The target is the gp53-like domain-containing protein from the Enterobacter cloacae complex.

Target sequence: MAGYIFPFLAAKKMLLQWGLLTGASNYSFKFPIAFPVGGLCLVAMAHTTDSADVSMVTMTNGFIRDKTSAFALCARTVNGVQQPFERSVYWVAVGY

Starting nanobody, numbered sequentially along the chain: QVQLVESGGGLVQPGGSLRLSCAASGFTEDFGYMGWFRQDPGKEREFVAALNLYGGSAAYADSVKGRFTISRDNAKNTLYLQMNNPKPEDTAVYYCARAFFATNVRSSDEYDYWGQGTQVTVSS

Predicted complex (target, then binder):
């Protein structure tokens, strides 16, 4: 398919960044590289070695704070009670 | 300018209690971490506890879980370490520390601001 042209900006560059957070359940952290314009999406996953215990639900949440930083957390629900859960958290962020 | 000043150290008997304070000044941001580290002579600083100022969650070294409690007052200018049931191995200089960002919260290298330390001695 020669000659296909997108009708909008081709000058924007997307950055994919990733890392590992350790030592807590809640994390304020800096990206390795500041996004020039801003982050679009942050995905986080707890690094757990627990077996598949259906009575415990592990969750992560987070948000991009600004071009340079983000927040992530890990929590669990044990027998219906939600609580902080200290785990390492892997994260990936994309932006431009 | 950020300043951290520890107080409340001293001699305590095993099984007693002691509360360390860290007066913080010069902060304009209410996020990041405040924590406590301790150091024996000739050794590296050891993580004791840290508090994420956003959301207030705490992390503790295994050696102090269930005995020590980190907290911050409502004015958000003083960090505490409540030391219940101290043991002789808790004897050390205790340092208050501050970081805005960390990827390894338990690493002393992540903390940018430090107090001068306060001695805690647990009689044997």
């Amino acid at each position: 398919m020669a000659g296909y042209i997108f009708p909008f900006l081709a000058a924007k560059k997307m950055l994919l960044q990733w890392g590992l957070l350790t030592g807590a359940s809640n994390y304020s952290f800096k990206f390795p590289i500041a996004f020039p314009v801003g982050g679009l999406c942050l995905v986080a996953m707890a690094h757990t070695t627990d077996s598949a215990d259906v009575s415990m639900v592990t969750m992560t949440n987070g948000f991009i704070r600004d071009k340079t930083s983000a927040f992530a957390l890990c929590a669990r629900t044990v027998n219906g009670v939600q609580q902080p859960f200290e785990r390492s958290v892997y994260w990936v962020a994309v932006g431009y | 300018q950020v300043q951290l000043v520890e107080s409340g150290g001293g001699l305590v008997q095993p099984g007693g209690s002691l509360r360390l304070s860290c007066a913080a000044s010069g902060f304009t941001e209410d996020f990041g971490y405040m924590g406590w580290f301790r150091q024996d002579p000739g050794k590296e600083r050891e993580f004791v506890a840290a508090l994420n100022l956003y959301g207030g969650s705490a992390a503790y070294a295994d050696s102090v879980k269930g005995r020590f409690t980190i907290s911050r007052d409502n004015a958000k200018n003083t960090l505490y370490l409540q030391m219940n049931n101290p043991k002789p191995e808790d004897t050390a200089v205790y340092y208050c520390a501050r970081a805005f960002f960390a990827t390894n919260v338990r690493s002393s290298d992540e903390y940018d601001y430090w107090g001068q330390g306060t001695q805690v001695t647990v009689s044997s």

All structures and changes in binding described here are computed predictions, not measurements.

The first variant changes the nanobody's F to Y at position 31 (CDR1) and G to D at position 55 (CDR2), and is predicted to impair binding. F31 only grazes target R65, as G55 does target N26. With a hydroxyl and a charge added at these spots, the complex cannot be modelled reliably. The starting design remains the template, the best design so far.

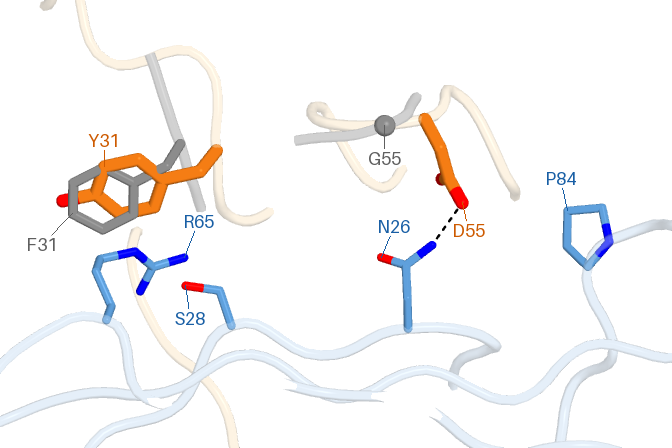
G to D at position 55 and F to Y at position 31 near target N26, S28, R65 and P84, with old side chains gray, new ones orange and target residues blue. These views use one predicted model apiece and draw its polar contacts as dashes; only those that persist from model to model count as bonds in the text.

With S to V at position 57, N to S at position 104 and R to Q at position 106, the design ranks far better. V57 gives up serine's hydrogen bond to target N26 but still packs there and also reaches target P84, whose nonpolar ring may suit valine. In CDR3, S104 preserves the hydrogen bond to target T22. Q106 keeps arginine's contacts with target G23 and replaces the salt bridge to target E86 with a hydrogen bond. Binder V105 also gains packing on target G23. All three substitutions enter the template, their individual shares unknown.

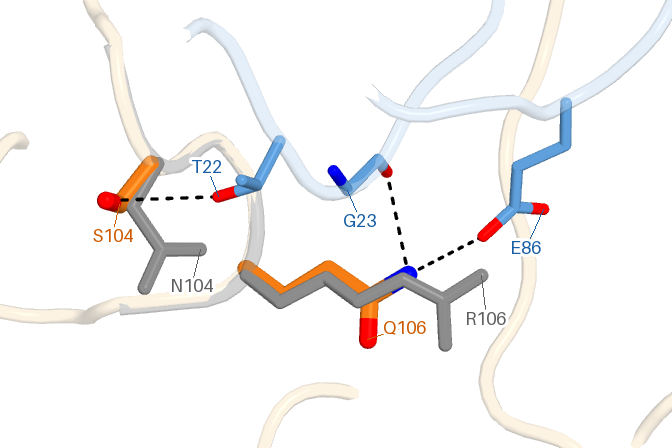
R to Q at position 106 and N to S at position 104, with target T22, G23 and E86.

Combining Y to I at position 54, F to Q at position 101 and T to Y at position 103 is predicted to impair binding severely. In the template, Y54 rests on target F63 and F71, F101 covers target S28, F29, K30 and S69, and T103 lies against target L21. The variant has no dependable docking, possibly because it removes two interface rings and adds bulk where binder and target backbones pair at target T22.

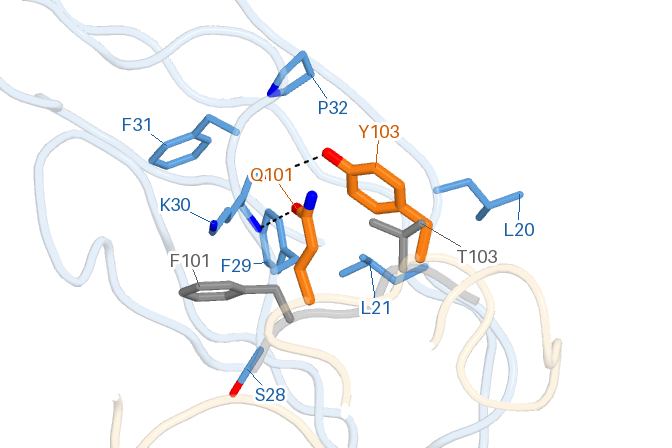
T to Y at position 103 and F to Q at position 101, with target L20, L21 and S28 through P32.

The next variant makes F to Y at position 31, F to T at position 101, S to G at position 104 and V to T at position 105, and ranks far worse. Its placement is uncertain. Threonine offers less surface than F101, glycine lacks the hydroxyl S104 presents to target T22, and T105 is more polar than the valine lying on target G23, A24 and Y27. Any of these could matter, as could altering F31, now against target R65.

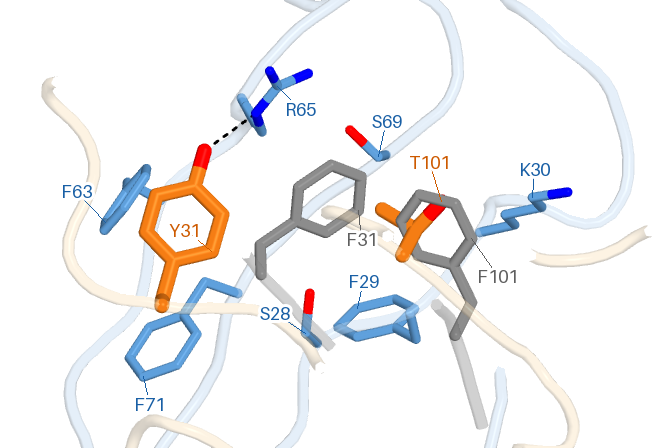
F to T at position 101 and F to Y at position 31, with target S28, F29, K30, R65 and S69.

A large drop in predicted binding follows F to W at position 101 with Q to R at position 106. W101 touches the same target residues as phenylalanine, and R106 restores the salt bridge to target E86. Binder N52 gains a hydrogen bond to target S28, while binder V105 loses target G23. These small shifts do not explain the drop, but a bigger ring and an extra salt bridge evidently do not guarantee a better rank.

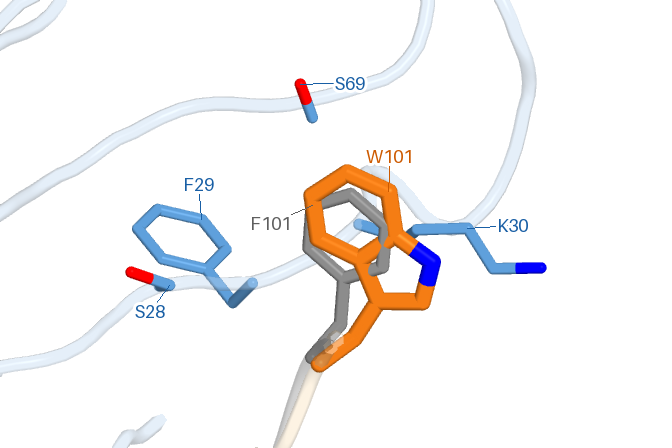
F to W at position 101, with target S28, F29, K30 and S69.

Substituting N to P at position 52 and Y to F at position 54 is predicted to improve binding. P52 still packs on target N26, without asparagine's hydrogen bond. F54 leaves target F63 and F71 and bonds to target N26 through its backbone. Binder F31 picks up target F71, and the backbones of binder V57 and F100 bond to target S25 and S28, respectively. Binder V57 loses its packing on target N26, and binder A59 on target A24. The gain may come from this resettling of the loops, and the variant becomes the template.

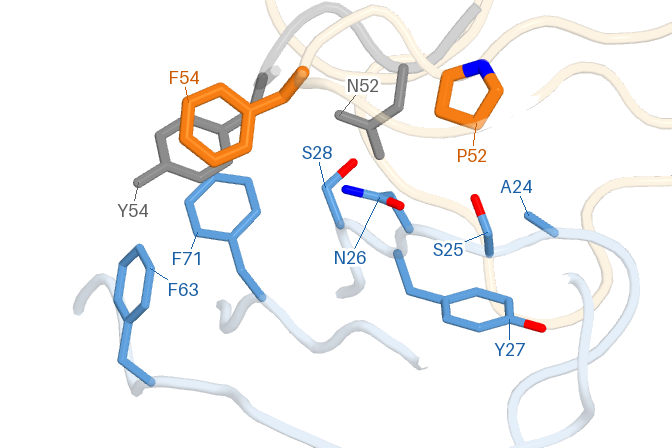
Y to F at position 54 and N to P at position 52, with target A24 through S28, F63 and F71.

G to Y at position 55 together with G to H at position 56 ranks far worse. Both glycines skim target N26, and G56 also lies near target S25 and P84. No convincing complex emerges, perhaps because two rings crowd this spot or restrict the CDR2 turn.

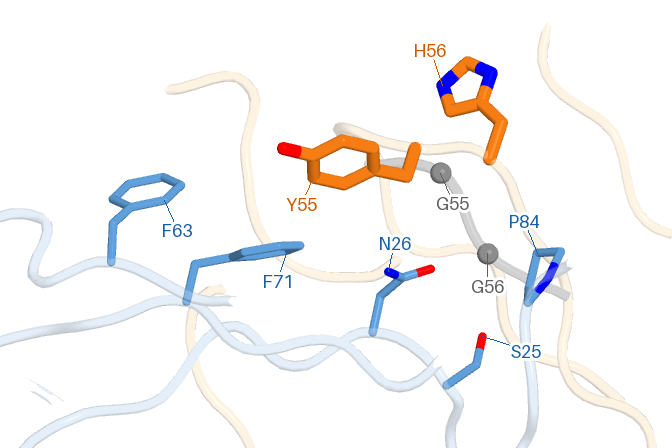
G to Y at position 55 and G to H at position 56, with target S25, N26, F63, F71 and P84.

For G to Q at position 55, A to K at position 58 and Q to K at position 106, the prediction is greatly impaired binding. G55 and A58 make only marginal contact, with target N26 and E86 respectively, whereas Q106 hydrogen bonds to target G23 and E86. Lysines might be expected to suit the acidic E86, but no trustworthy pose supports that idea.

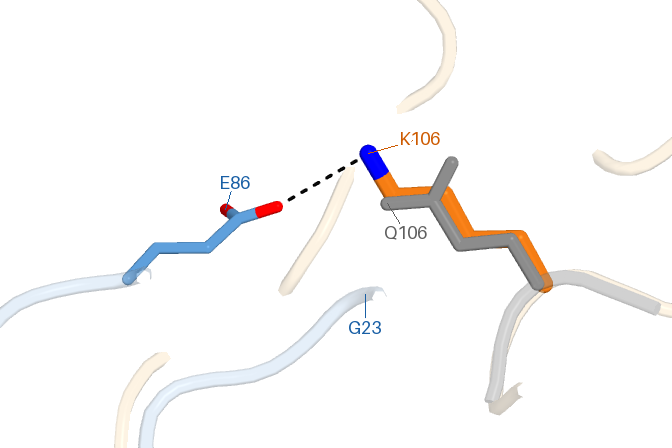
Q to K at position 106, with target G23 and E86.

A variant carrying G to V at position 55, F to G at position 100 and A to D at position 102 ranks far worse. G55 is only lightly engaged with target N26, while F100 and A102 both bond to target S28 through their backbones. Glycine could loosen this stretch of CDR3, and aspartate could bury a charge, but the docking is too uncertain to assign a cause.

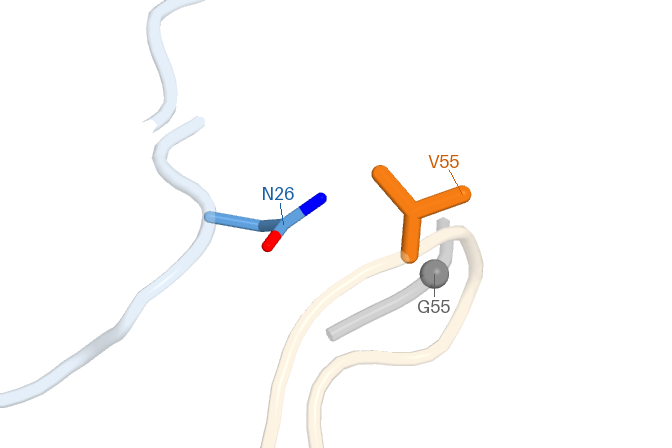
G to V at position 55, laid onto the template's pose beside target N26.

Making E to D at position 29, P to N at position 52, G to V at position 55 and F to Y at position 101 is predicted to improve binding. D29 forms a salt bridge with target R65, where the longer glutamate had no stable contact. N52 hydrogen bonds to target S28, and V55 packs on target N26 and F71, so valine is tolerated here despite the previous result. Y101 retains target F29, K30 and S69 but releases S28.

Binder F31 adds a backbone bond to target S28 and packing on target A70. Binder Y33 trades packing on target Y27 for a bond to the target N26 backbone, while the backbone bonds of binder F54 and V57 disappear. All four substitutions are carried into the template, with none separately credited.

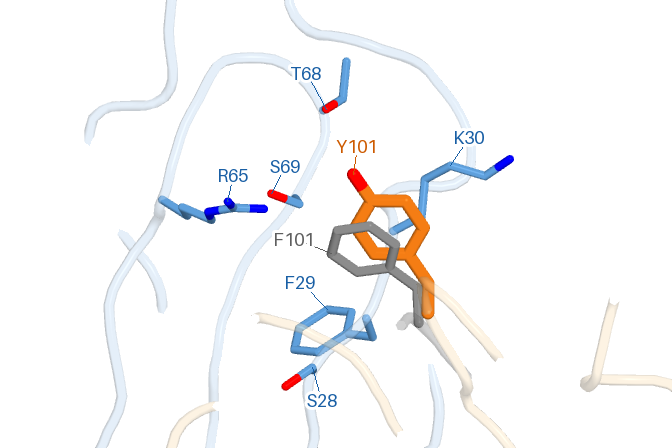
F to Y at position 101, with target S28, F29, K30, R65, T68 and S69.

The design ranks far worse with F to W at position 31, V to D at position 55, V to S at position 57 and Y to D at position 101. Tryptophan may overfill the space F31 occupies among target S28, R65, A70 and F71. The other substitutions put small polar groups where nonpolar surfaces met target F71, P84 and F29. The model finds no reliable arrangement to check either explanation.

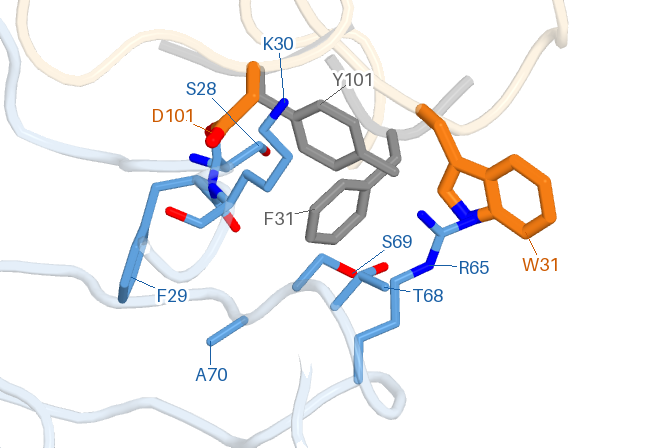
F to W at position 31 and Y to D at position 101, laid onto the template's pose with target S28, F29, K30, R65, S69 and A70.

Y to H at position 33, A to G at position 102, V to I at position 105 and Q to A at position 106 are together predicted to impair binding sharply. The resulting pose is unclear. Histidine may fall short of the target N26 and S28 backbone that Y33 reaches, and alanine cannot make Q106's side-chain bonds. Changing A102 and V105 could also disturb their backbone pairing with target S28 and T22.

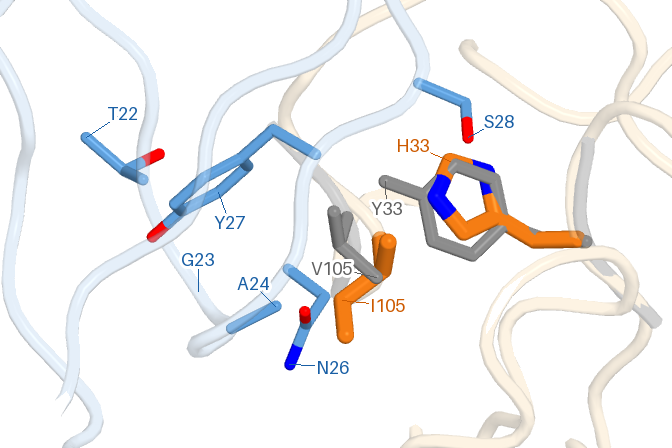
Y to H at position 33 and V to I at position 105, laid onto the template's pose with target T22 through A24 and N26 through S28.

With G to K at position 32, V to L at position 55, S to A at position 104 and Q to M at position 106, the ranking is again far worse, and the binding mode unresolved. Lysine adds bulk where G32 brushes target S28, and leucine reshapes the contact with target N26 and F71. A104 and M106 remove the polar groups facing target T22 and E86, a plausible further cost.

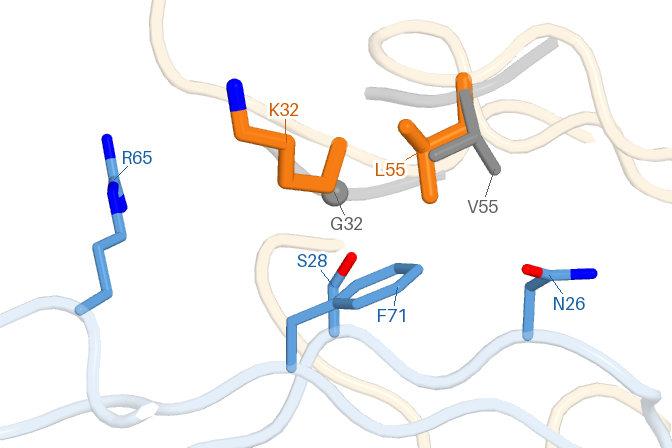
V to L at position 55 and G to K at position 32, laid onto the template's pose with target N26, S28, R65 and F71.

Another variant joins G to K at position 32, Y to H at position 33 and S to G at position 104, and is predicted to impair binding heavily. It alters CDR1 beside target N26 and S28 while deleting the hydroxyl facing target T22, and yields no credible complex. Each substitution has appeared in another poorly ranked combination, but never alone.

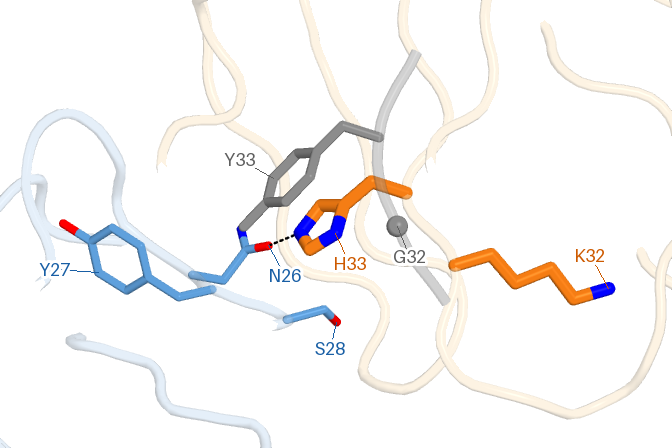
Y to H at position 33 and G to K at position 32, with target N26, Y27 and S28.

D to E at position 29, F to Y at position 54, A to V at position 102 and S to N at position 104 give a variant that ranks far worse. V102 and N104 keep their hydrogen bonds to target S28 and T22. However, E29 loses the salt bridge to target R65, and Y54 leaves target F63 and F71, on which the template's F54 again rests. Binder F31 also loses its backbone bond to target S28 and its packing on target A70 and F71, suggesting that the trouble lies in CDR1 and CDR2.

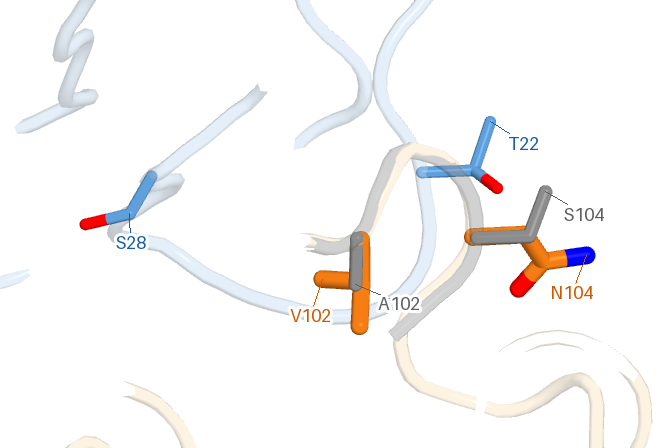
A to V at position 102 and S to N at position 104, with target T22 and S28.

Pairing N to T at position 52 with F to Y at position 54 is predicted to impair binding greatly. T52 bonds to the target N26 backbone instead of target S28, and Y54 again has no lasting contact. Binder D29 loses target R65, and binder F31 loses target S28. Tyrosine packed here in the starting design, so any cost of its hydroxyl probably depends on the neighboring residues.

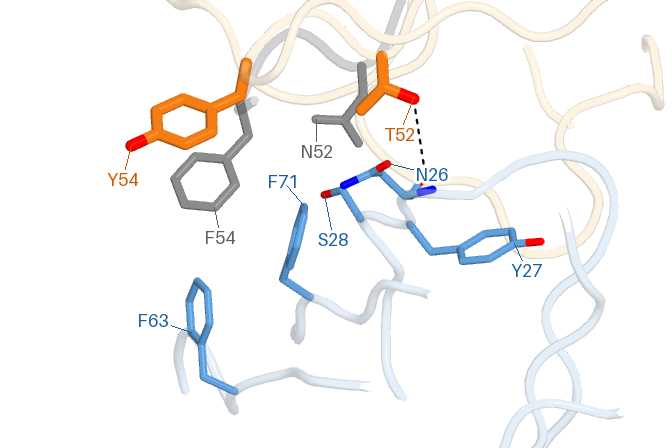
N to T at position 52 and F to Y at position 54, with target N26, Y27, S28, F63 and F71.

The best design is the standing template, which ranks far better than the start and has a confidently predicted interface. It differs by D29, F54, V55, V57, Y101, S104 and Q106.

Final sequence: QVQLVESGGGLVQPGGSLRLSCAASGFTDDFGYMGWFRQDPGKEREFVAALNLFVGVAAYADSVKGRFTISRDNAKNTLYLQMNNPKPEDTAVYYCARAFYATSVQSSDEYDYWGQGTQVTVSS

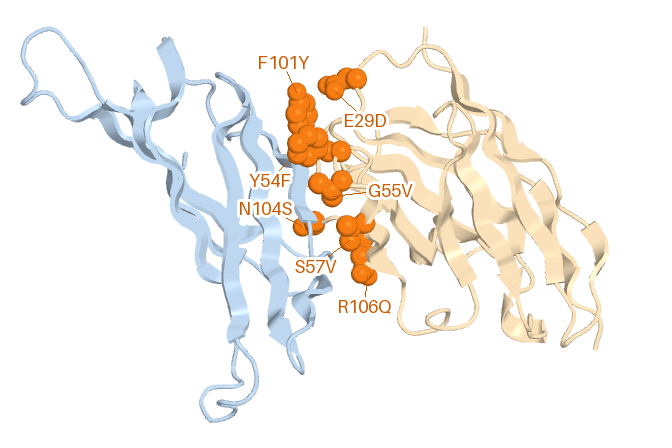
The whole final complex, with the target pale blue, the binder pale orange and side chains that differ from the start as orange spheres.

The predictions favor a binder that hydrogen bonds along the target's T22 to S28 stretch, using the backbones of binder positions 102, 103 and 105, supported by Y33, N52, a small polar residue at 104 and glutamine at 106. Around that core, they favor phenylalanines at binder 31 and 54 against target F71 and its neighbors, and compact valines at 55 and 57 against target N26, F71 and P84. Tyrosine or phenylalanine at binder 101 covers target F29, K30 and S69, and aspartate at binder 29 pairs with target R65.

The combinations to avoid include those with a non-aromatic residue or tryptophan at binder 101, a polar or larger residue at 55, lysine at 32, histidine at 33, no polar side chain at 104, or added positive charge facing target E86. Every variant changes several positions, so these preferences are inferences from combinations.